The target is a DUF971 domain-containing protein from Planctomycetaceae.

Target sequence: MADVPSAVRAHQDEGYLELCWGETVWHYPYKFLRGQCPCAECVDEDTGVRKLDVDSISDQIRPMHLSFSGNYALKIHWNDGHQTGLYTWDHFQRLSRDPVVTSPEPDSL

Starting nanobody (VHH), numbered sequentially along the chain: QVQLVETGGGLVQAGGSLRLSCAASGNSISNYDMGWFRQAPGKQRELVAAIDTYGLPLYADSVKGRFTISRDNTKGSVYLQMNSLKPEDTAVYYCAADKEISLTTNWDYWGRGTQVTVSS

This is the structural model for those sequences.
């Protein structure tokens, strides 16, 4: 079970979510996060194949609501109406391996 | 069910600091996510910071590293420490409470607001 981040920042104009674990900071583009939604509507549970056409996701995709679930996950309600994805902190940590997820300059807070 | 009252607003020079407080009465806030919003003249009300029931903070980009939200469930209070204030931080600041954090104004409970004015 991954540690709870120390902070969350919503960069609504720039289109990314910022998660901090102490000094480690990751920027998760909203379009990428929406495309990586782990729920059964987006991923076939039996095969693991992505059902969602990621090319169809709007560049203006943004979260509307965030729910923190039991210190282990973030539920995101997107402005396209999708709200079934539960993003565990482990899921976020795995996603940071993708090159689209970046770490900012050290003075970016 | 929950009544929220903000205090700590006022006039401050740019570069200065203020600490806003939000006192809750009625039900305990321990089961509520808490938020601070602000509204400048002619602007839409916007989220500044939020904090979940476990103390995990969320911040808007516009306050990047300058503001700190905290909560004290035993006193029923939520705080916003505002440092390095800029004239663009001038707004009415509102405390809010809900069962989940919304990045919109869709929150169940609101305070009346407190004016913060930052002079150049």
């Amino acid at each position: 079970m991954a540690d709870v981040p120390s902070a969350v920042r919503a960069h609504q104009d720039e289109g990314y979510l910022e998660l901090c674990w102490g000094e480690t900071v990751w920027h998760y583009p909203y379009k990428f996060l929406r495309g990586q939604c782990p729920c059964a509507e987006c991923v076939d549970e039996d095969t693991g194949v992505r059902k969602l056409d990621v090319d169809s996701i709007s560049d203006q995709i943004r979260p509307m609501h965030l729910s923190f679930s039991g210190n282990y996950a973030l539920k995101i309600h997107w402005n396209d109406g999708h709200q079934t994805g539960l993003y565990t902190w482990d899921h976020f940590q795995r996603l940071s391996r993708d090159p689209v997820v970046t770490s900012p300059e050290p003075d970016s807070l | 069910q929950v009544q929220l009252v903000e205090t700590g607003g006022g006039l401050v020079q740019a570069g200065g600091s203020l600490r806003l407080s939000c006192a809750a009465s009625g039900n305990s806030i321990s089961n509520y996510d808490m938020g601070w919003f602000r509204q400048a003249p002619g602007k839409q009300r916007e989220l500044v910071a939020a904090i979940d029931t476990y103390g995990l903070p969320l911040y808007a980009d516009s306050v990047k590293g300058r503001f700190t939200i905290s909560r004290d469930n035993t006193k029923g209070s939520v705080y916003l420490q505002m440092n390095s204030l800029k004239p663009e931080d001038t707004a009415v600041y509102y405390c809010a409470a809900d069962k989940e954090i919304s990045l919109t104004t869709n929150w169940d409970y609101w305070g009346r607001g407190t004016q913060v004015t930052v002079s150049s």

All structures here, and all gains and losses in binding, are computed rather than measured.

## Candidate 1

The Y54F, L58E variant is a drop, predicted to bind worse than the template, which is the best design so far and begins as the starting nanobody. In the binder's CDR2, Y54 rests on target G70 and N71, and L58 on target V8 and L66. The variant has no reliable placement. Putting a charge against hydrophobic side chains is a plausible cost, but the mutations are not tested separately.

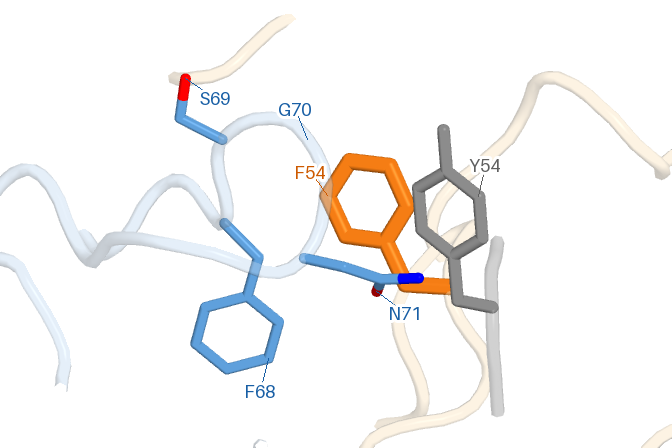
Y54F overlaid on the template's pose near target F68, G70 and N71, with the old side chain gray, the new one orange and target residues blue. Only one of the repeated predictions is pictured each time, with dashes for its possible hydrogen bonds; a bond that most other predictions lack is treated as absent in the text.

## Candidate 2

With D52E, the binder's predicted affinity falls. D52, in CDR2, lies against target F68. Glutamate keeps the charge and adds one methylene, yet the model cannot dock the variant with confidence. The old contact does not explain why.

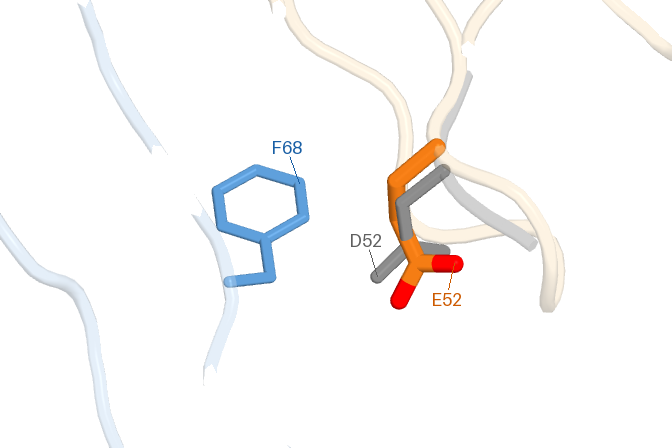
D52E beside target F68.

## Candidate 3

With L58W and Y59E, the binder is expected to bind less tightly. Binder Y59 forms backbone hydrogen bonds with target V8 and A10 and leans on R9. No dependable pose emerges. Tryptophan may crowd the space by target V8 and L66, or glutamate may be a poor substitute for the ring.

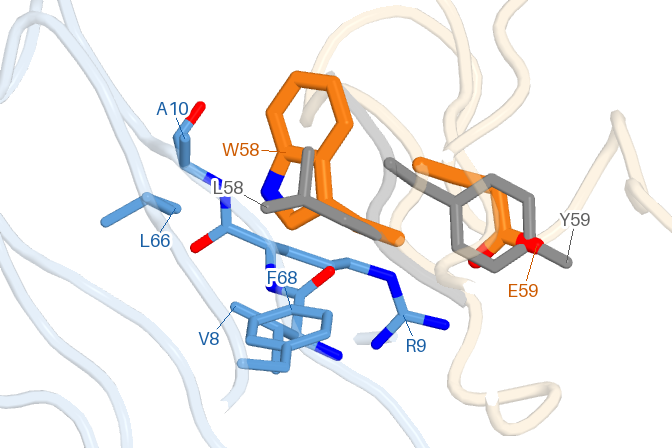
L58W and Y59E overlaid on the template's pose near target V8, R9, A10 and L66.

## Candidate 4

Trying P57R with L58N lowers binding, per the model. Binder P57, in CDR2, touches target A7 and makes a backbone hydrogen bond to V8. The variant's position is uncertain. It gives up both a rigid proline and a hydrophobic leucine, and either loss could matter.

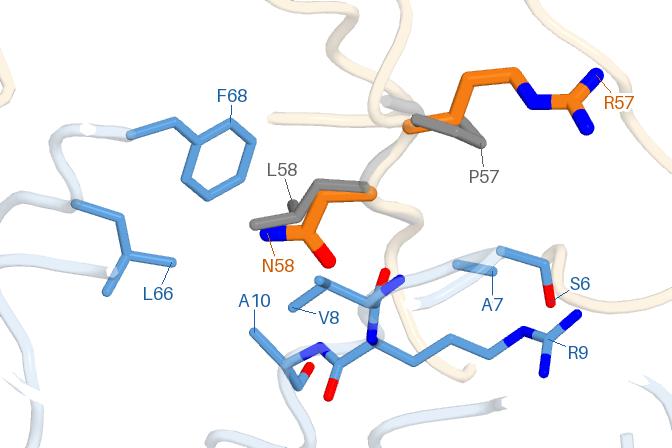
P57R and L58N overlaid on the template's pose near target A7, V8 and L66.

## Candidate 5

The Y54T, L103P variant is a drop, with weaker predicted binding. L103, in the binder's CDR3, contacts target A10, P63 and M64, and its backbone hydrogen-bonds to M64. No convincing complex forms. Proline lacks an amide hydrogen and could disturb that pairing, though removing the ring at binder position 54 may also contribute.

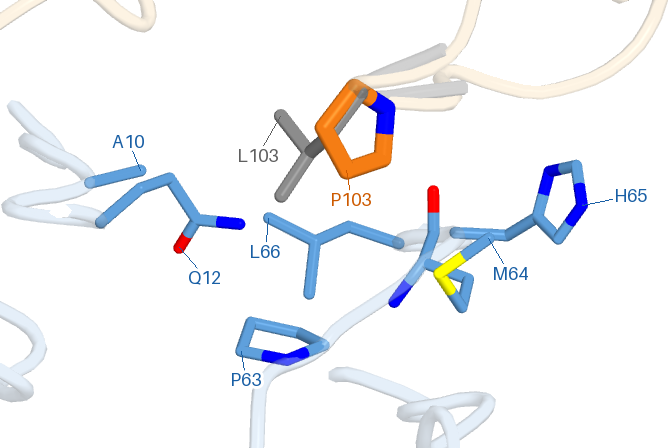
L103P overlaid on the template's pose near target A10, P63 and M64.

## Candidate 6

With L58V, predicted affinity rises, and this design becomes the template. Valine keeps leucine's contacts with target V8 and L66 and also meets F68. A compact, branched side chain seems to fit this hydrophobic patch more snugly.

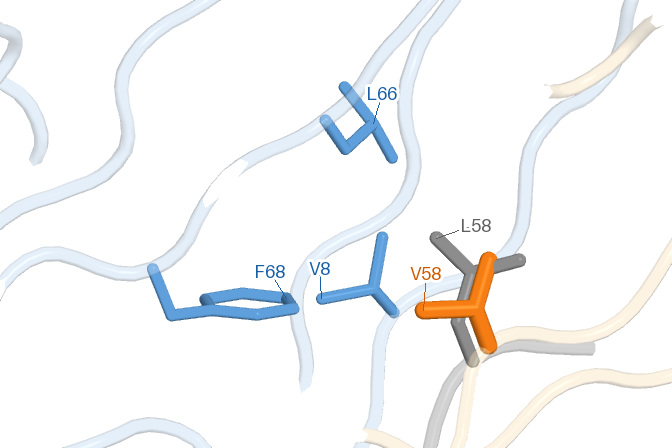
L58V among target V8, L66 and F68.

## Candidate 7

With S102P, the binder is expected to bind far less tightly. In the template, this CDR3 serine only grazes target M64 and H65. The variant finds no reliable pose. Proline may distort the backbone between binder I101 and L103, both of which hydrogen-bond to the target's main chain.

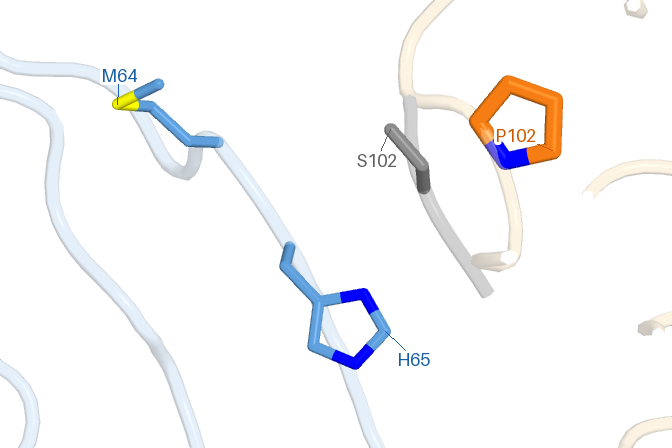
S102P beside target M64 and H65.

## Candidate 8

Trying E100I reduces binding, per the model. E100, in the binder's CDR3, lies against target H65 and hydrogen-bonds to H65 and S67. Isoleucine cannot make those side-chain bonds. The binder adopts a different pose, with I100 on target A7 and R9, suggesting that glutamate helps hold CDR3 in place.

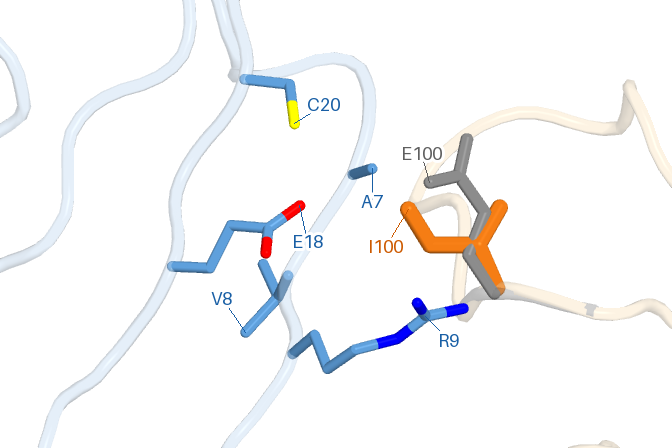
E100I near target A7 and R9, with the old binder overlaid on the new pose.

## Candidate 9

The D52E, Y54R variant is a keeper, predicted to bind better, and becomes the template. Binder Y54 has no consistent target contact in the L58V design, whereas R54 reaches target G70 and hydrogen-bonds to N71. E52 stays against target F68, as aspartate did. Arginine's long, polar side chain is an appealing explanation, since D52E alone fared worse earlier. That test preceded L58V, however, so neither mutation can take sole credit.

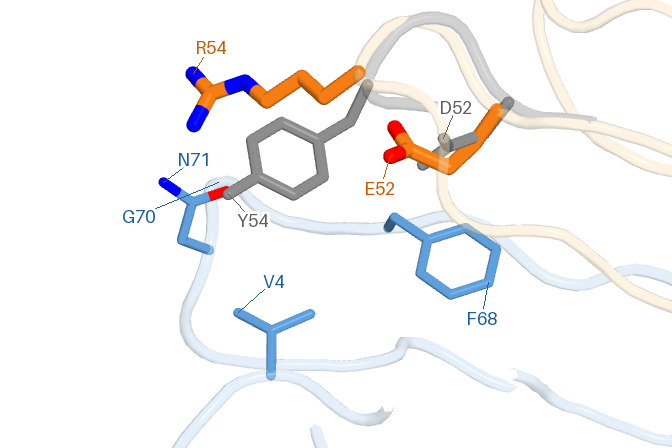
D52E and Y54R near target F68, G70 and N71.

## Candidate 10

With L103Y, predicted affinity falls sharply. The template's leucine nestles among target A10, P63, M64 and L66, while the tyrosine variant cannot be placed with confidence. This largely nonpolar site may lack room, or a hydrogen-bond partner, for the tip of tyrosine.

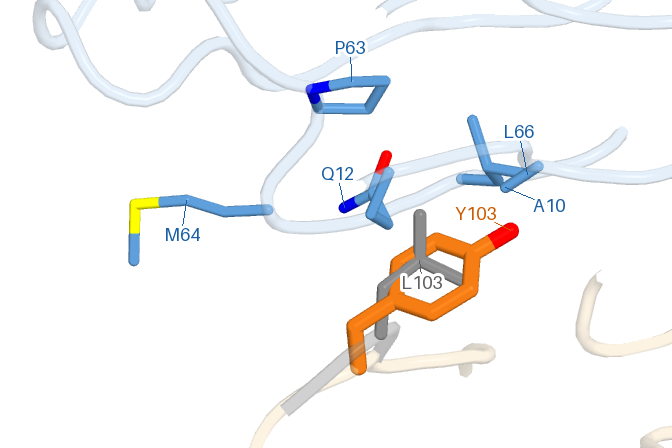
L103Y near target A10, P63, M64 and L66.

## Candidate 11

With I101L and S102T, the binder is expected to bind much less tightly. In the template, binder I101 pairs its backbone with target L66, and S102 rests on H65. The variant docks differently: L101 pairs with target V8, and T102 hydrogen-bonds to the backbone of S6. Together, two conservative CDR3 mutations move the loop to another strand.

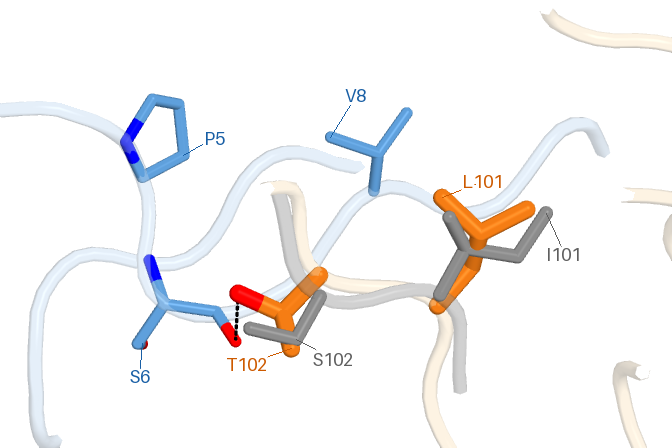
I101L and S102T near target S6 and V8, with the old binder overlaid on the new pose.

## Candidate 12

Trying S102V cuts binding steeply, per the model, and leaves no trustworthy pose. Valine replaces the small, polar side chain beside target H65 with a branched, nonpolar one. Given the proline and threonine variants, the position seems to need serine's small size, and perhaps its hydroxyl too.

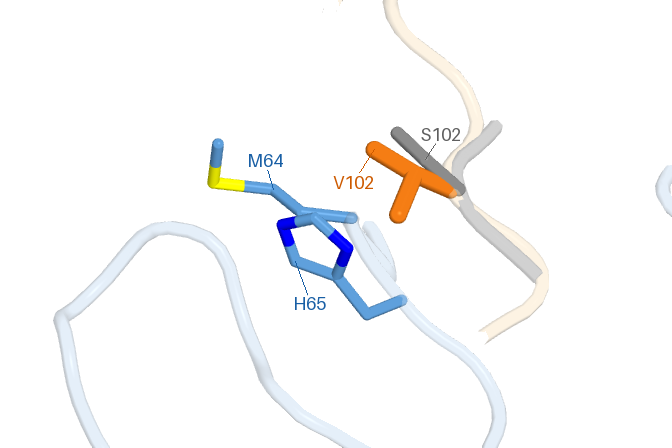
S102V overlaid on the template's pose near target M64 and H65.

## Candidate 13

The R54L variant is a drop, predicted to bind far worse. Binder R54 touches target G70 and hydrogen-bonds to N71, a bond that leucine's side chain cannot supply. The docking becomes unreliable, suggesting that this target loop prefers a long, polar partner.

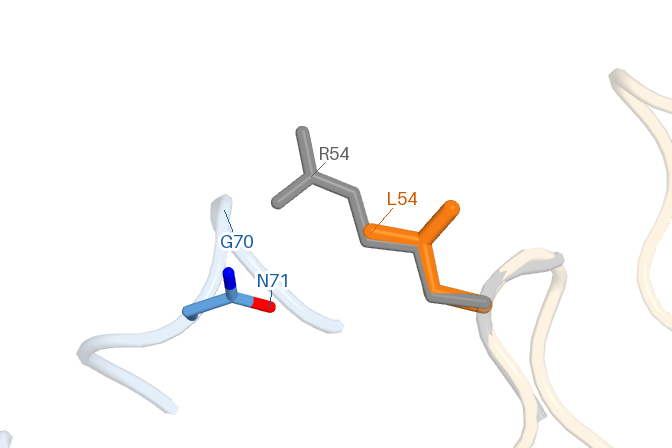
R54L overlaid on the template's pose near target G70 and N71.

## Candidate 14

With Y59T, predicted affinity falls a long way. Threonine keeps the backbone bond to target V8 and hydrogen-bonds to R9, but loses tyrosine's packing on R9 and its backbone bond to A10. Binder K64 also comes up against target R9, placing positive charges together. Poorer strand pairing and repulsion probably outweigh the new bond.

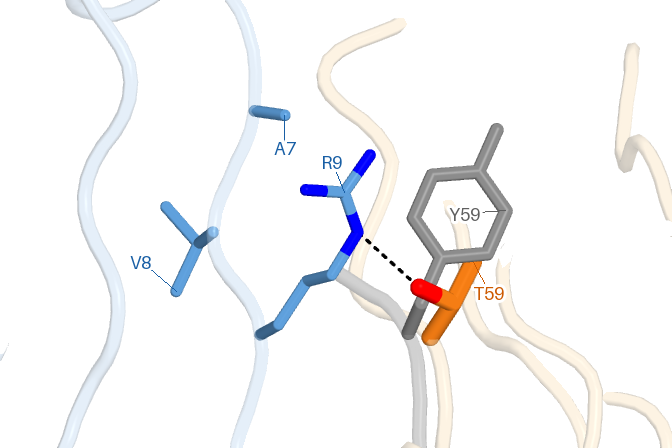
Y59T beside target A7, V8 and R9.

## Candidate 15

With R54F, the binder is expected to bind less tightly. Phenylalanine merely brushes target N71, losing arginine's hydrogen bond there and its contact with G70. The penalty is smaller than for leucine, but again a nonpolar side chain seems ill suited to this loop.

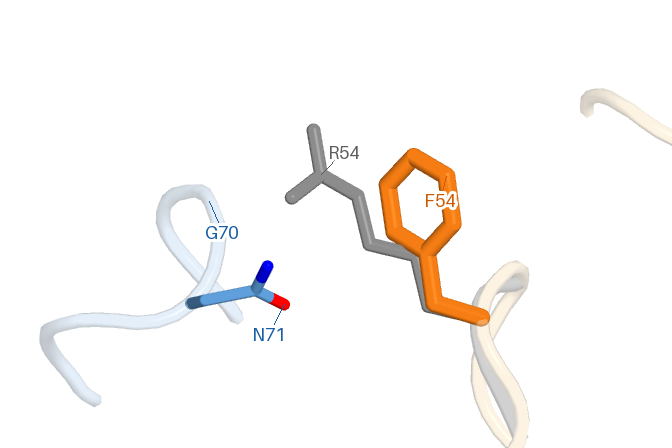
R54F beside target G70 and N71.

## Candidate 16

Trying P57I with S102R greatly weakens binding, per the model. The mutations replace the binder's proline on target A7 and its serine on H65, and no credible pose results. The outcome fits the other substitutions at position 102, so it says little about proline itself.

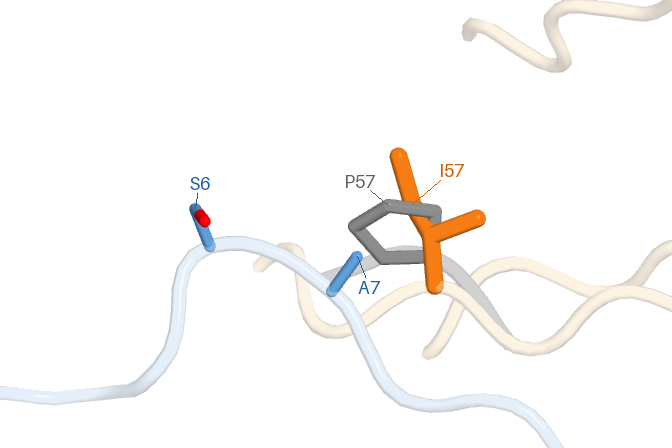
P57I overlaid on the template's pose near target S6 and A7.

## Candidate 17

The L103F variant is a keeper, predicted to bind better, and becomes the template. Phenylalanine retains leucine's contacts with target A10, P63, M64 and L66, along with the backbone bond to M64. Elsewhere, binder S102 gains a hydrogen bond to target H65, and framework D61 gains a backbone bond to A10. The ring probably fills the site more fully, and the contrast with L103Y points to tyrosine's hydroxyl as the obstacle there.

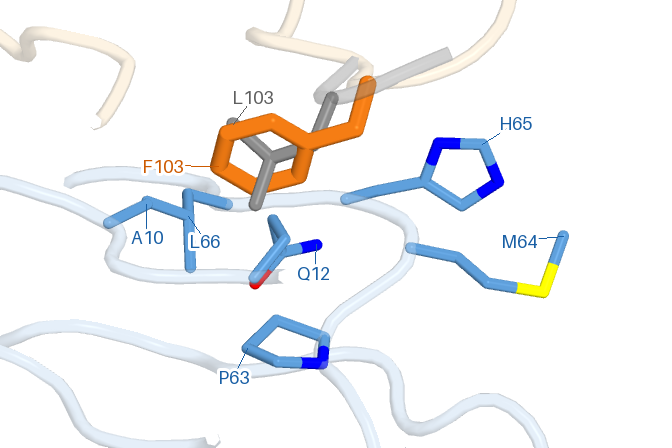
L103F among target A10, P63, M64 and L66.

## What the target favors

The best design overall carries D52E, Y54R, L58V and L103F, and is predicted to bind far better than the starting nanobody, with a confidently modelled interface.

Final sequence: QVQLVETGGGLVQAGGSLRLSCAASGNSISNYDMGWFRQAPGKQRELVAAIETRGLPVYADSVKGRFTISRDNTKGSVYLQMNSLKPEDTAVYYCAADKEISFTTNWDYWGRGTQVTVSS

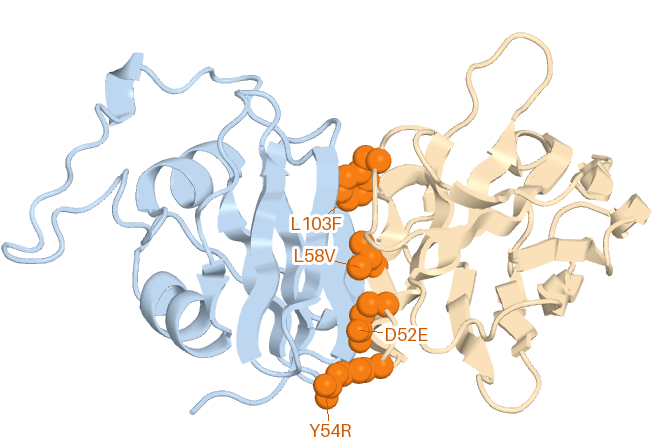
The final complex, with the target pale blue, the binder pale orange and the mutated side chains as orange spheres.

The predictions favor backbone pairing along two target strands: binder P57, Y59 and D61 with target V8 and A10, and binder I101 and F103 with target L66 and M64. Hydrophobic side chains support this pairing. Compact valine at binder position 58 suits target V8, L66 and F68, alongside binder L56, while phenylalanine at 103 suits the site around target A10 and P63.

At the other binder positions, the model prefers tyrosine at 59 against target R9, glutamate at 100 for hydrogen bonding to target S67, and serine at 102 beside target H65. Arginine at 54 beats leucine and phenylalanine near target G70, although its bond to N71 is absent from the final structure. Glutamate at 52, on target F68, is supported only in combination with R54 and V58.

The predictions argue against larger or more rigid residues at binder position 102, tyrosine at 103, threonine at 59, and nonpolar replacements at 54 or 100. Polar or bulky residues at 58 and loss of the proline at 57 also look unfavorable, though these appear only in paired mutations.